# Antibody replacements against a Halorubrum protein

The target is a halobacterial output domain-containing protein from Halorubrum.

Target sequence: MTDVDRVAVESSAERGREHRDTYDWTATSPSAGVVETVATATGRDPLALPQLYDSVETDALDSLVRASGCGLSVTFGFAGCEVTAESDGTVSVRPLGADDDAEP

Starting antibody Fv, numbered sequentially along each chain: VH: EVQLQQSGPGLVKPSQTLSLTCAISGDSITRSFAIQNWIRQSPSRGLEWLGRTNKYSPENNDYAVSVKSRITINPDTSKNQFSLQLNSVTPEDTAVYYCARSKWDYAGGILVIYFDVWGQGTMVTVSS VL: QAVVTQPASVSGSPGQSITISCTGTSSDVGRVLVFSWYQQHPGKAPKLIIYEDSKRPSGISYRFSGSKSGNTASLTISGLQAEDEANYYCSSASGPGSFGGGTKVTVL

Every structure described here, and every gain, loss or tie, is a computed estimate rather than a measurement.

## Round 1: heavy F33W + R52H + G108R

Heavy F33, in CDR-H1, rests against target Y23, T28, A32 and E36. Heavy R52, in CDR-H2, forms a salt bridge with target D45 and touches L47, while heavy G108, in CDR-H3, grazes target T58.

The variant ranks far worse than the starting design, which remains the baseline. Heavy W33 contacts target D3, V4 and R6 instead, histidine loses the salt bridge, and the new arginine adds little. Either loss could be responsible.

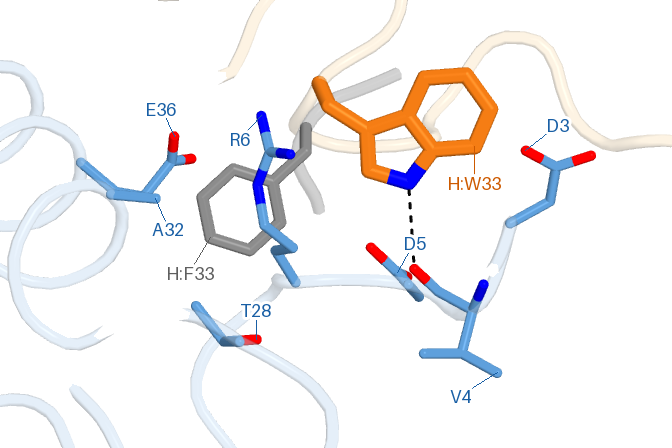
Heavy F33W, with the old side chain gray, the new one orange, and target residues including R6, T28 and E36 blue. Dashes in these pictures mark polar contacts in a single prediction; the description keeps to bonds found in a majority of the models.

## Round 2: heavy D105Y + Y106P + G108N

All three positions lie in CDR-H3. Heavy Y106 lies against target S31, V35 and L52 and hydrogen-bonds to the L52 backbone; heavy D105 and G108 make only glancing contact.

The combination is computed to be strongly unfavorable, and the antibody cannot be placed reliably. Proline removes the aromatic ring and restricts the backbone, which may disrupt the loop, although the other replacements could contribute.

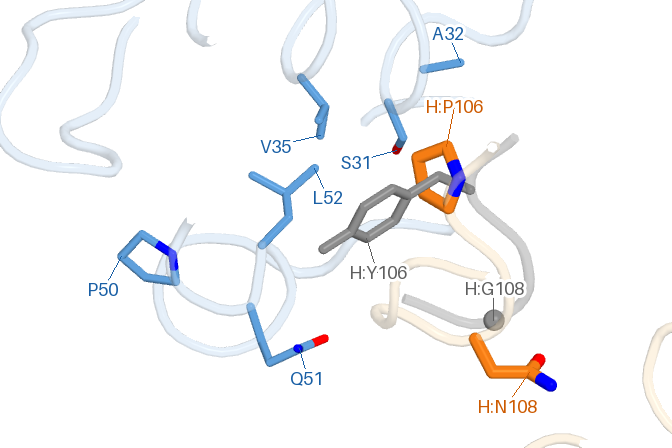
Heavy Y106P + G108N near target S31, V35 and L52.

## Round 3: heavy I35Y + G109R + I113L

Heavy I35, in CDR-H1, has no stable target contact. In CDR-H3, the backbone of heavy G109 hydrogen-bonds to target T58, and heavy I113 touches target L47.

This design ranks better and becomes the baseline. Heavy Y35 reaches target D45 and L47, hydrogen-bonding to the aspartate. Heavy R109 lies against target Y53 and pairs with E57, while heavy L113 keeps the L47 contact. Heavy S32 also gains a hydrogen bond to target E36. Added donors plausibly suit this acidic surface, but the credit cannot be divided.

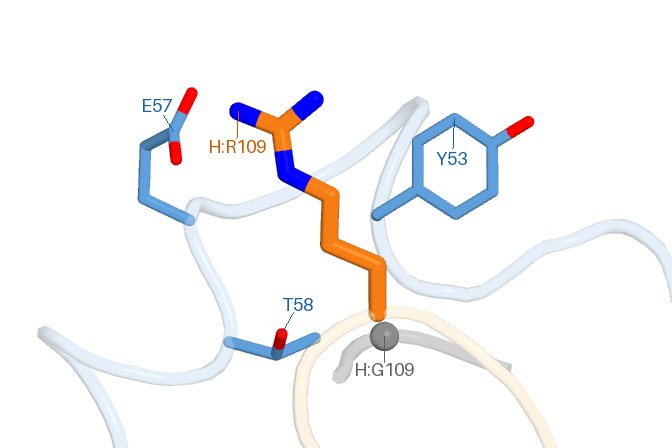
Heavy G109R beside target Y53, E57 and T58.

## Round 4: heavy S57D + W104R + D105S

Heavy W104, in CDR-H3, covers target A32, V35, E36 and P46. Heavy S57, in CDR-H2, skims target G43 and D45, and heavy D105 skims target S29 and A32.

By the score, the variant is far inferior, and its placement is uncertain. Arginine is probably a poor substitute for a broad ring on this largely nonpolar patch, and the new aspartate may repel target D45.

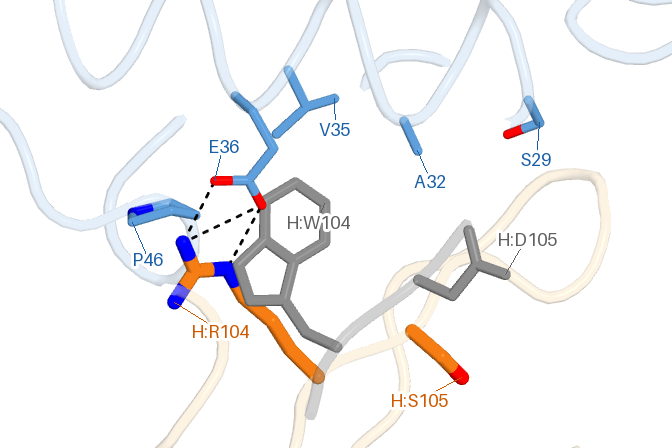
Heavy W104R + D105S with target A32, V35, E36 and P46.

## Round 5: heavy F33D + W104F + Y106T

Heavy F33, W104 and Y106 all meet target A32, and between them cover the helical stretch from target S31 to E36.

The result ranks far worse, with no dependable binding geometry. Removing two rings and shrinking the third likely strips away too much packing. Whether heavy W104F alone would be tolerated is unresolved.

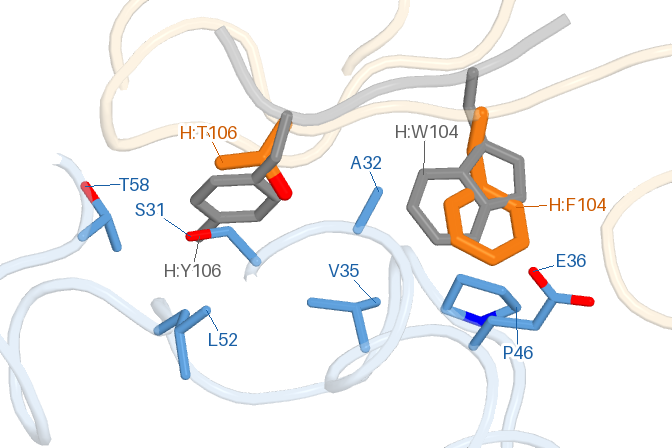
Heavy Y106T + W104F with target A32, V35, P46 and L52.

## Round 6: heavy N54D + Y106F + G108A

Each original residue makes a hydrogen bond: heavy N54, in CDR-H2, to target D45; heavy Y106 to the target L52 backbone; and heavy G108, through its backbone, to target T58.

The ranking is essentially unchanged, so the baseline stays. Those bonds disappear, heavy D54 sits near the like charge of target D45, and heavy K55 and Y56 trade target E36 for other partners. Heavy F106 preserves the tyrosine's packing, suggesting that the ring matters more than its hydroxyl.

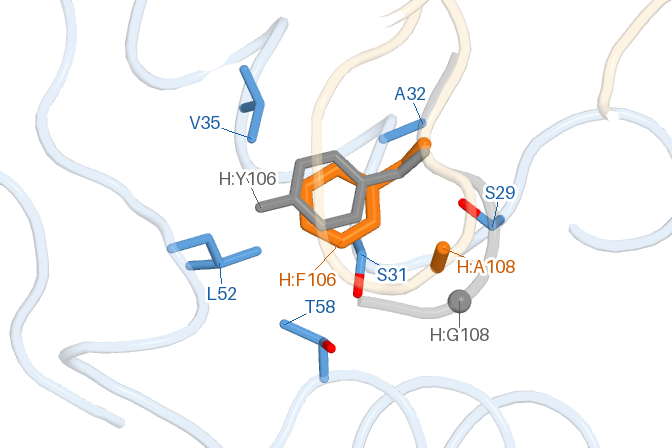
Heavy Y106F + G108A near target S31, L52 and T58, with the old binder laid onto the new pose.

## Round 7: heavy Y56K + D105W + Y106S

Heavy Y56, in CDR-H2, contacts target A39 and P46 and hydrogen-bonds to E36. Heavy D105 is peripheral, whereas heavy Y106 nestles among target S31, A32, V35, L52 and T58.

These replacements are computed to be highly unfavorable, and no trustworthy complex emerges. Losing both tyrosine rings is a likely cause, though the bulky tryptophan may also interfere.

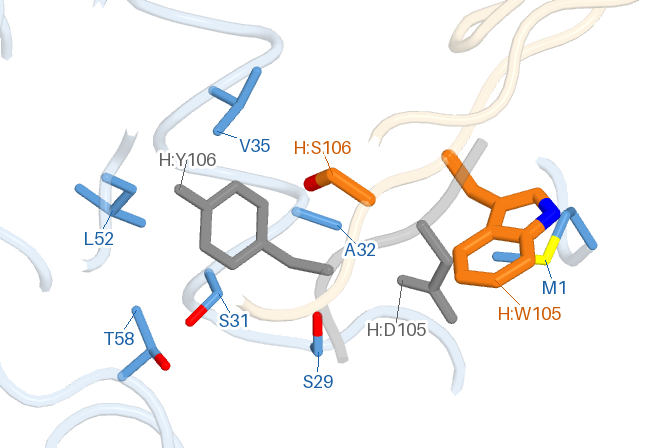
Heavy Y106S + D105W near target S29, A32 and L52.

## Round 8: heavy F33T + heavy Y35R + light R31Y

Heavy F33 occupies the patch around target Y23 and A32, and heavy Y35 spans target D45 and L47. Light R31, in CDR-L1, only brushes target Q51.

The design ranks far worse, and its orientation on the target is unresolved. Arginine might complement target D45 in charge, but any such benefit seems unable to offset the loss of two CDR-H1 rings.

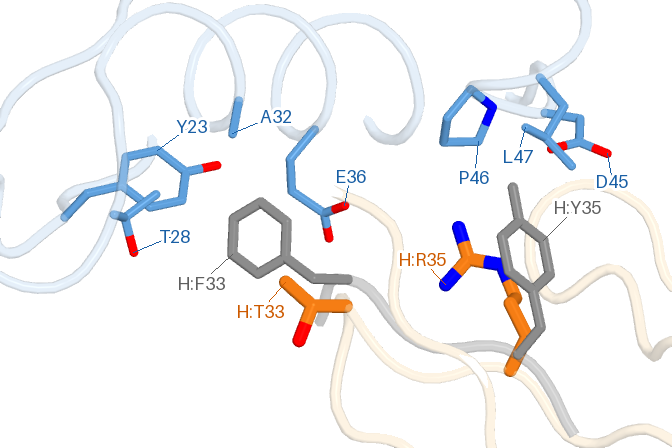
Heavy F33T + Y35R near target Y23, E36 and D45, with the variant laid onto the earlier pose.

## Round 9: heavy Y35V

Heavy Y35 hydrogen-bonds to target D45 and leans on D45 and L47.

Valine is inferior by the score. It makes no lasting target contact, and the bond from heavy S32 to target E36 also disappears. Like the original isoleucine, valine appears too short and lacks a donor, which supports a contribution from tyrosine in round 3.

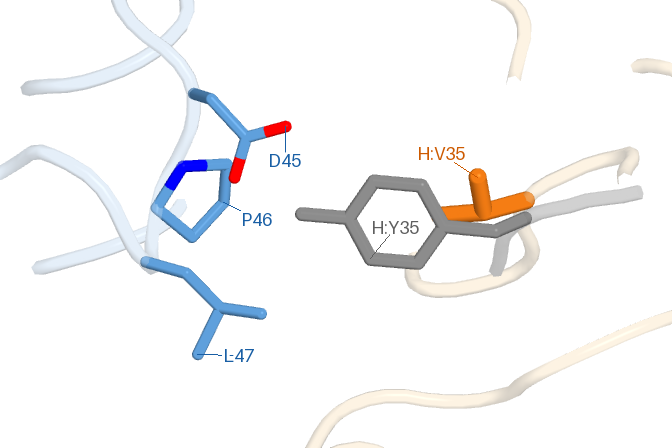
Heavy Y35V beside target D45, P46 and L47.

## Round 10: heavy G108Y + light F35V + light S94D

The backbone of heavy G108 bonds to target T58. Neither light F35, in CDR-L1, nor light S94, in CDR-L3, consistently touches the target.

The set is computed to be favorable, and all three replacements enter the baseline. None of the new residues holds a target contact. Elsewhere, heavy R31, F33 and W104 engage target R6, and heavy Y106 leaves target V35. An indirect effect on loop shape is possible, but the contacts do not establish a cause.

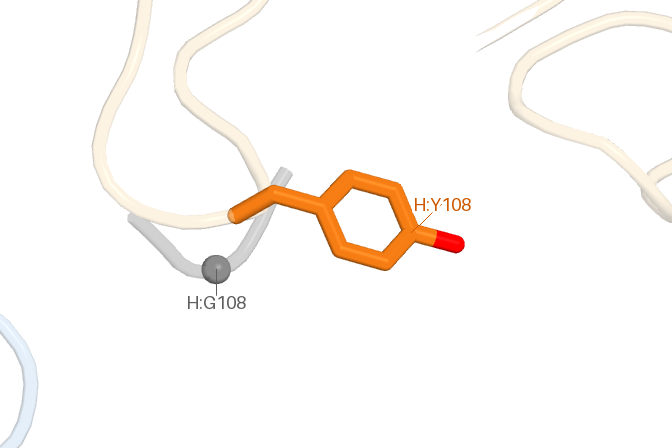
Heavy G108Y, with the old binder laid onto the new pose and no target residue near enough to draw.

## Round 11: heavy F33V

Heavy F33 now touches target R6 as well as Y23, T28, A32 and E36.

This single replacement ranks far worse. Valine retains only target E36, while heavy R31 and S32 lose their hydrogen bonds to the target. The phenyl ring probably both fills this patch and positions its neighbors in the loop.

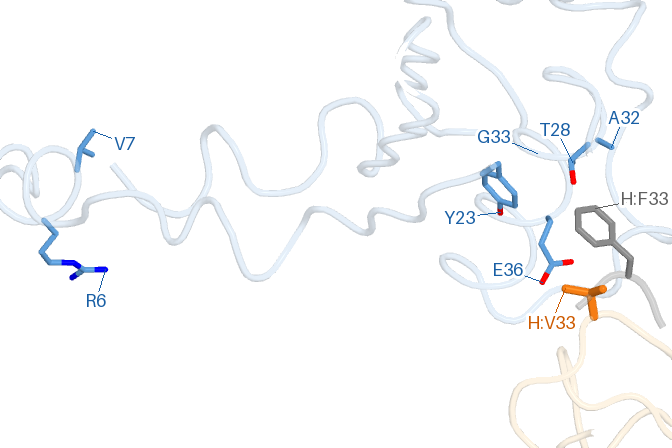
Heavy F33V among target R6, Y23, T28, A32 and E36.

## Round 12: heavy Y56E + heavy Y106G + light Y51F

Heavy Y56 contacts target E36, A39 and P46. Heavy Y106 sits by target L52 and now bonds to the Y53 backbone. Light Y51, a framework residue, grazes target T2 and D3.

The score marks this variant as far inferior, and its docking is unreliable. Glutamate may be repelled by target E36, while glycine removes a packing ring and could loosen CDR-H3.

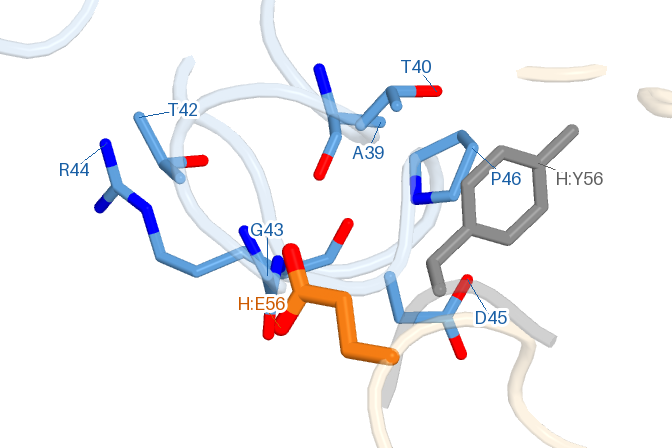
Heavy Y56E near target A39, D45 and P46, with the variant laid onto the earlier pose.

## Round 13: heavy S57Y + Y106F + L111Y

Heavy S57 and Y106 hydrogen-bond to the backbones of target G43 and Y53, respectively. Heavy L111, in CDR-H3, fits against target V35, P46 and L47.

The combination ranks worse. Both bonds vanish, and heavy Y111 gives up target P46 while bonding to the P50 backbone. Because heavy Y106F is tolerated in round 6, the added bulk at heavy 57 or 111 is the likelier cause, though the baseline has since changed.

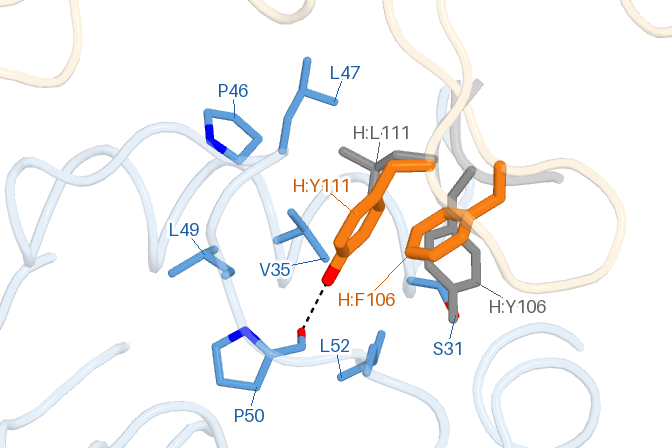
Heavy Y106F + L111Y with target V35, P46, L47 and P50.

## Round 14: heavy F33N + Y35K + D105W

Heavy F33 covers the target Y23 patch, heavy Y35 meets target D45 and L47, and heavy D105 now forms a salt bridge with target R6.

The change is computed to be severely unfavorable, leaving no well-defined complex. As in round 8, polar side chains displace both CDR-H1 rings, probably sacrificing their packing. Removing the aspartate may add to the cost.

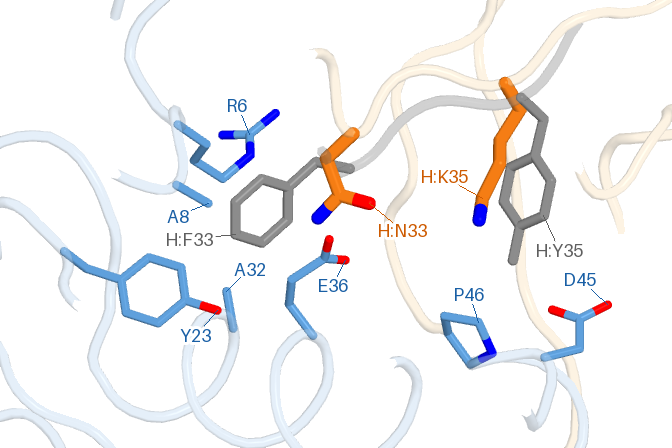
Heavy F33N + Y35K near target Y23, E36 and D45, with the variant laid onto the earlier pose.

## Round 15: heavy W104E

Heavy W104 lies across target A32, V35, E36 and P46, and its backbone bonds to target R6.

Glutamate ranks far worse, and the antibody has no credible placement. The loss here belongs to one position. A smaller, negative side chain probably leaves nonpolar surface uncovered and brings like charge toward target E36.

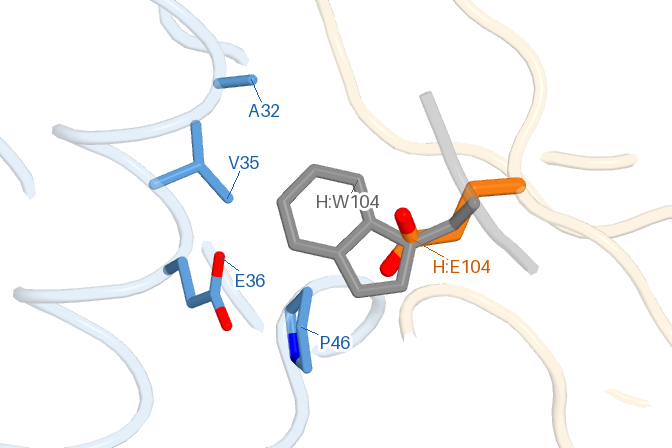
Heavy W104E with target A32, V35, E36 and P46.

## Round 16: heavy R109L

In this baseline, heavy R109 rests on target Y53 and hydrogen-bonds to it.

The replacement is computed to be about neutral and is not kept. Leucine preserves the packing without the bond, and heavy R31 and Y106 lose bonds to the target backbone. Positive charge therefore seems dispensable at this position.

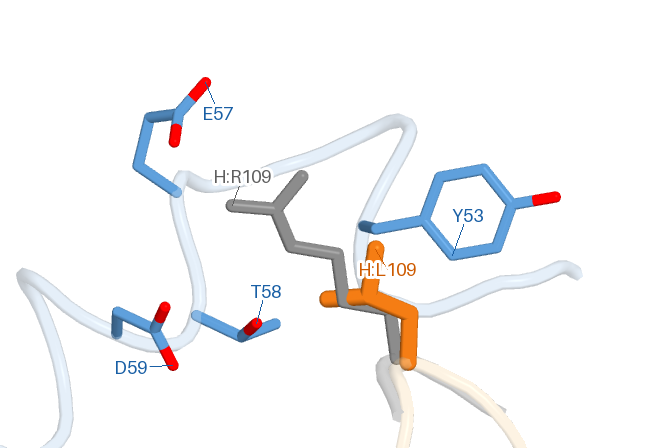
Heavy R109L beside target Y53, E57 and D59.

## Round 17: heavy R31V + Y56K + R109I

Heavy R31, in CDR-H1, bonds to the target R6 backbone. Heavy Y56 engages target E36, A39 and P46, and heavy R109 engages target Y53.

The variant is inferior by the score. The antibody shifts, and heavy V31 and K56 make no persistent contact, although heavy I109 still touches target Y53. Round 16 tolerates both a nonpolar heavy 109 and loss of the heavy R31 bond, so the missing tyrosine is the leading suspect.

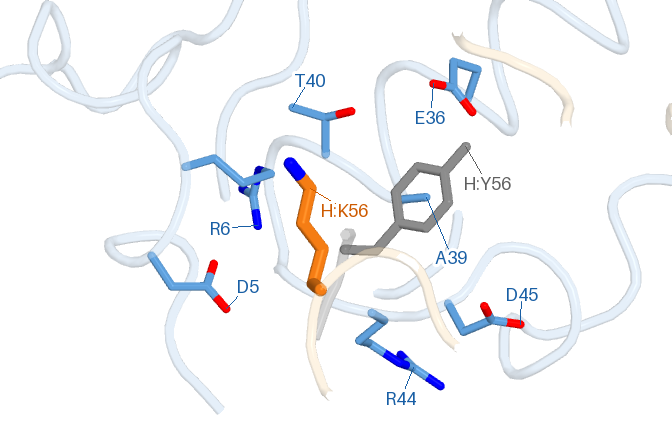
Heavy Y56K near target E36, A39 and D45.

## Round 18: heavy I110Q

Heavy I110 sits in CDR-H3 without a regular partner on the target.

Glutamine ranks better and is carried forward. It only brushes target Q51. Heavy Y106 regains target V35, while heavy R31, F33 and W104 release target R6. A polar side chain may suit an exposed position, but these contacts do not clearly explain the gain.

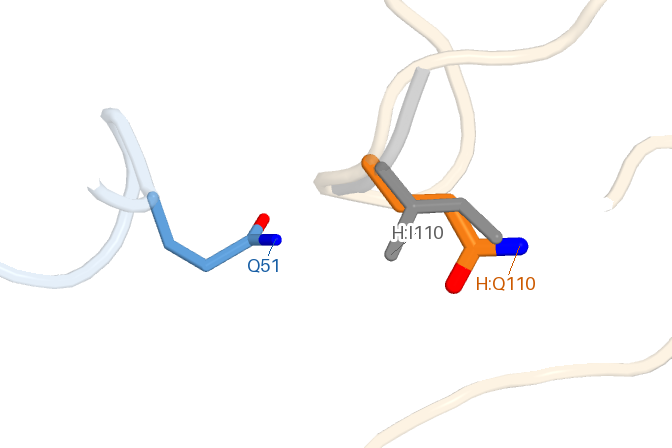
Heavy I110Q beside target Q51.

## The resulting design

The best design carries heavy I35Y + G108Y + G109R + I110Q + I113L and light F35V + S94D. It ranks far better than the start, and its interface is predicted with confidence.

Final sequences: VH: EVQLQQSGPGLVKPSQTLSLTCAISGDSITRSFAYQNWIRQSPSRGLEWLGRTNKYSPENNDYAVSVKSRITINPDTSKNQFSLQLNSVTPEDTAVYYCARSKWDYAYRQLVLYFDVWGQGTMVTVSS VL: QAVVTQPASVSGSPGQSITISCTGTSSDVGRVLVVSWYQQHPGKAPKLIIYEDSKRPSGISYRFSGSKSGNTASLTISGLQAEDEANYYCSSADGPGSFGGGTKVTVL

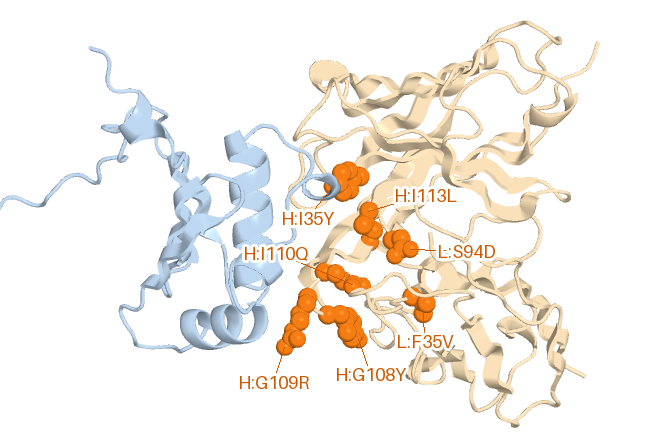
The final complex, with the target pale blue, the binder pale orange, and side chains that differ from the start as orange spheres.

## What this target wants

The predictions favor heavy-chain aromatic rings spread over the target's helical surface. The firmest evidence supports heavy F33 against target Y23 and A32, heavy W104 over target V35 and P46, and heavy Y35 reaching target D45 and L47, since replacing each alone lowers the rank. Combined replacements suggest keeping tyrosine at heavy 56 and a ring, tyrosine or phenylalanine, at heavy 106.

Around this core, the favored model offers donors and positive charge to acidic residues: heavy S32, K55 and Y56 meet target E36, and heavy R109 pairs with target E57 and D59. Packing against target Y53 may be enough at that last position. Leucines at heavy 111 and 113 cover target L47, and glutamine is preferred to isoleucine at heavy 110.

The predictions argue against trading the core rings for small or charged side chains, especially an acid at heavy 104. Extra bulk at heavy 33, 57 or 111 also deserves caution, although that evidence comes only from combined replacements.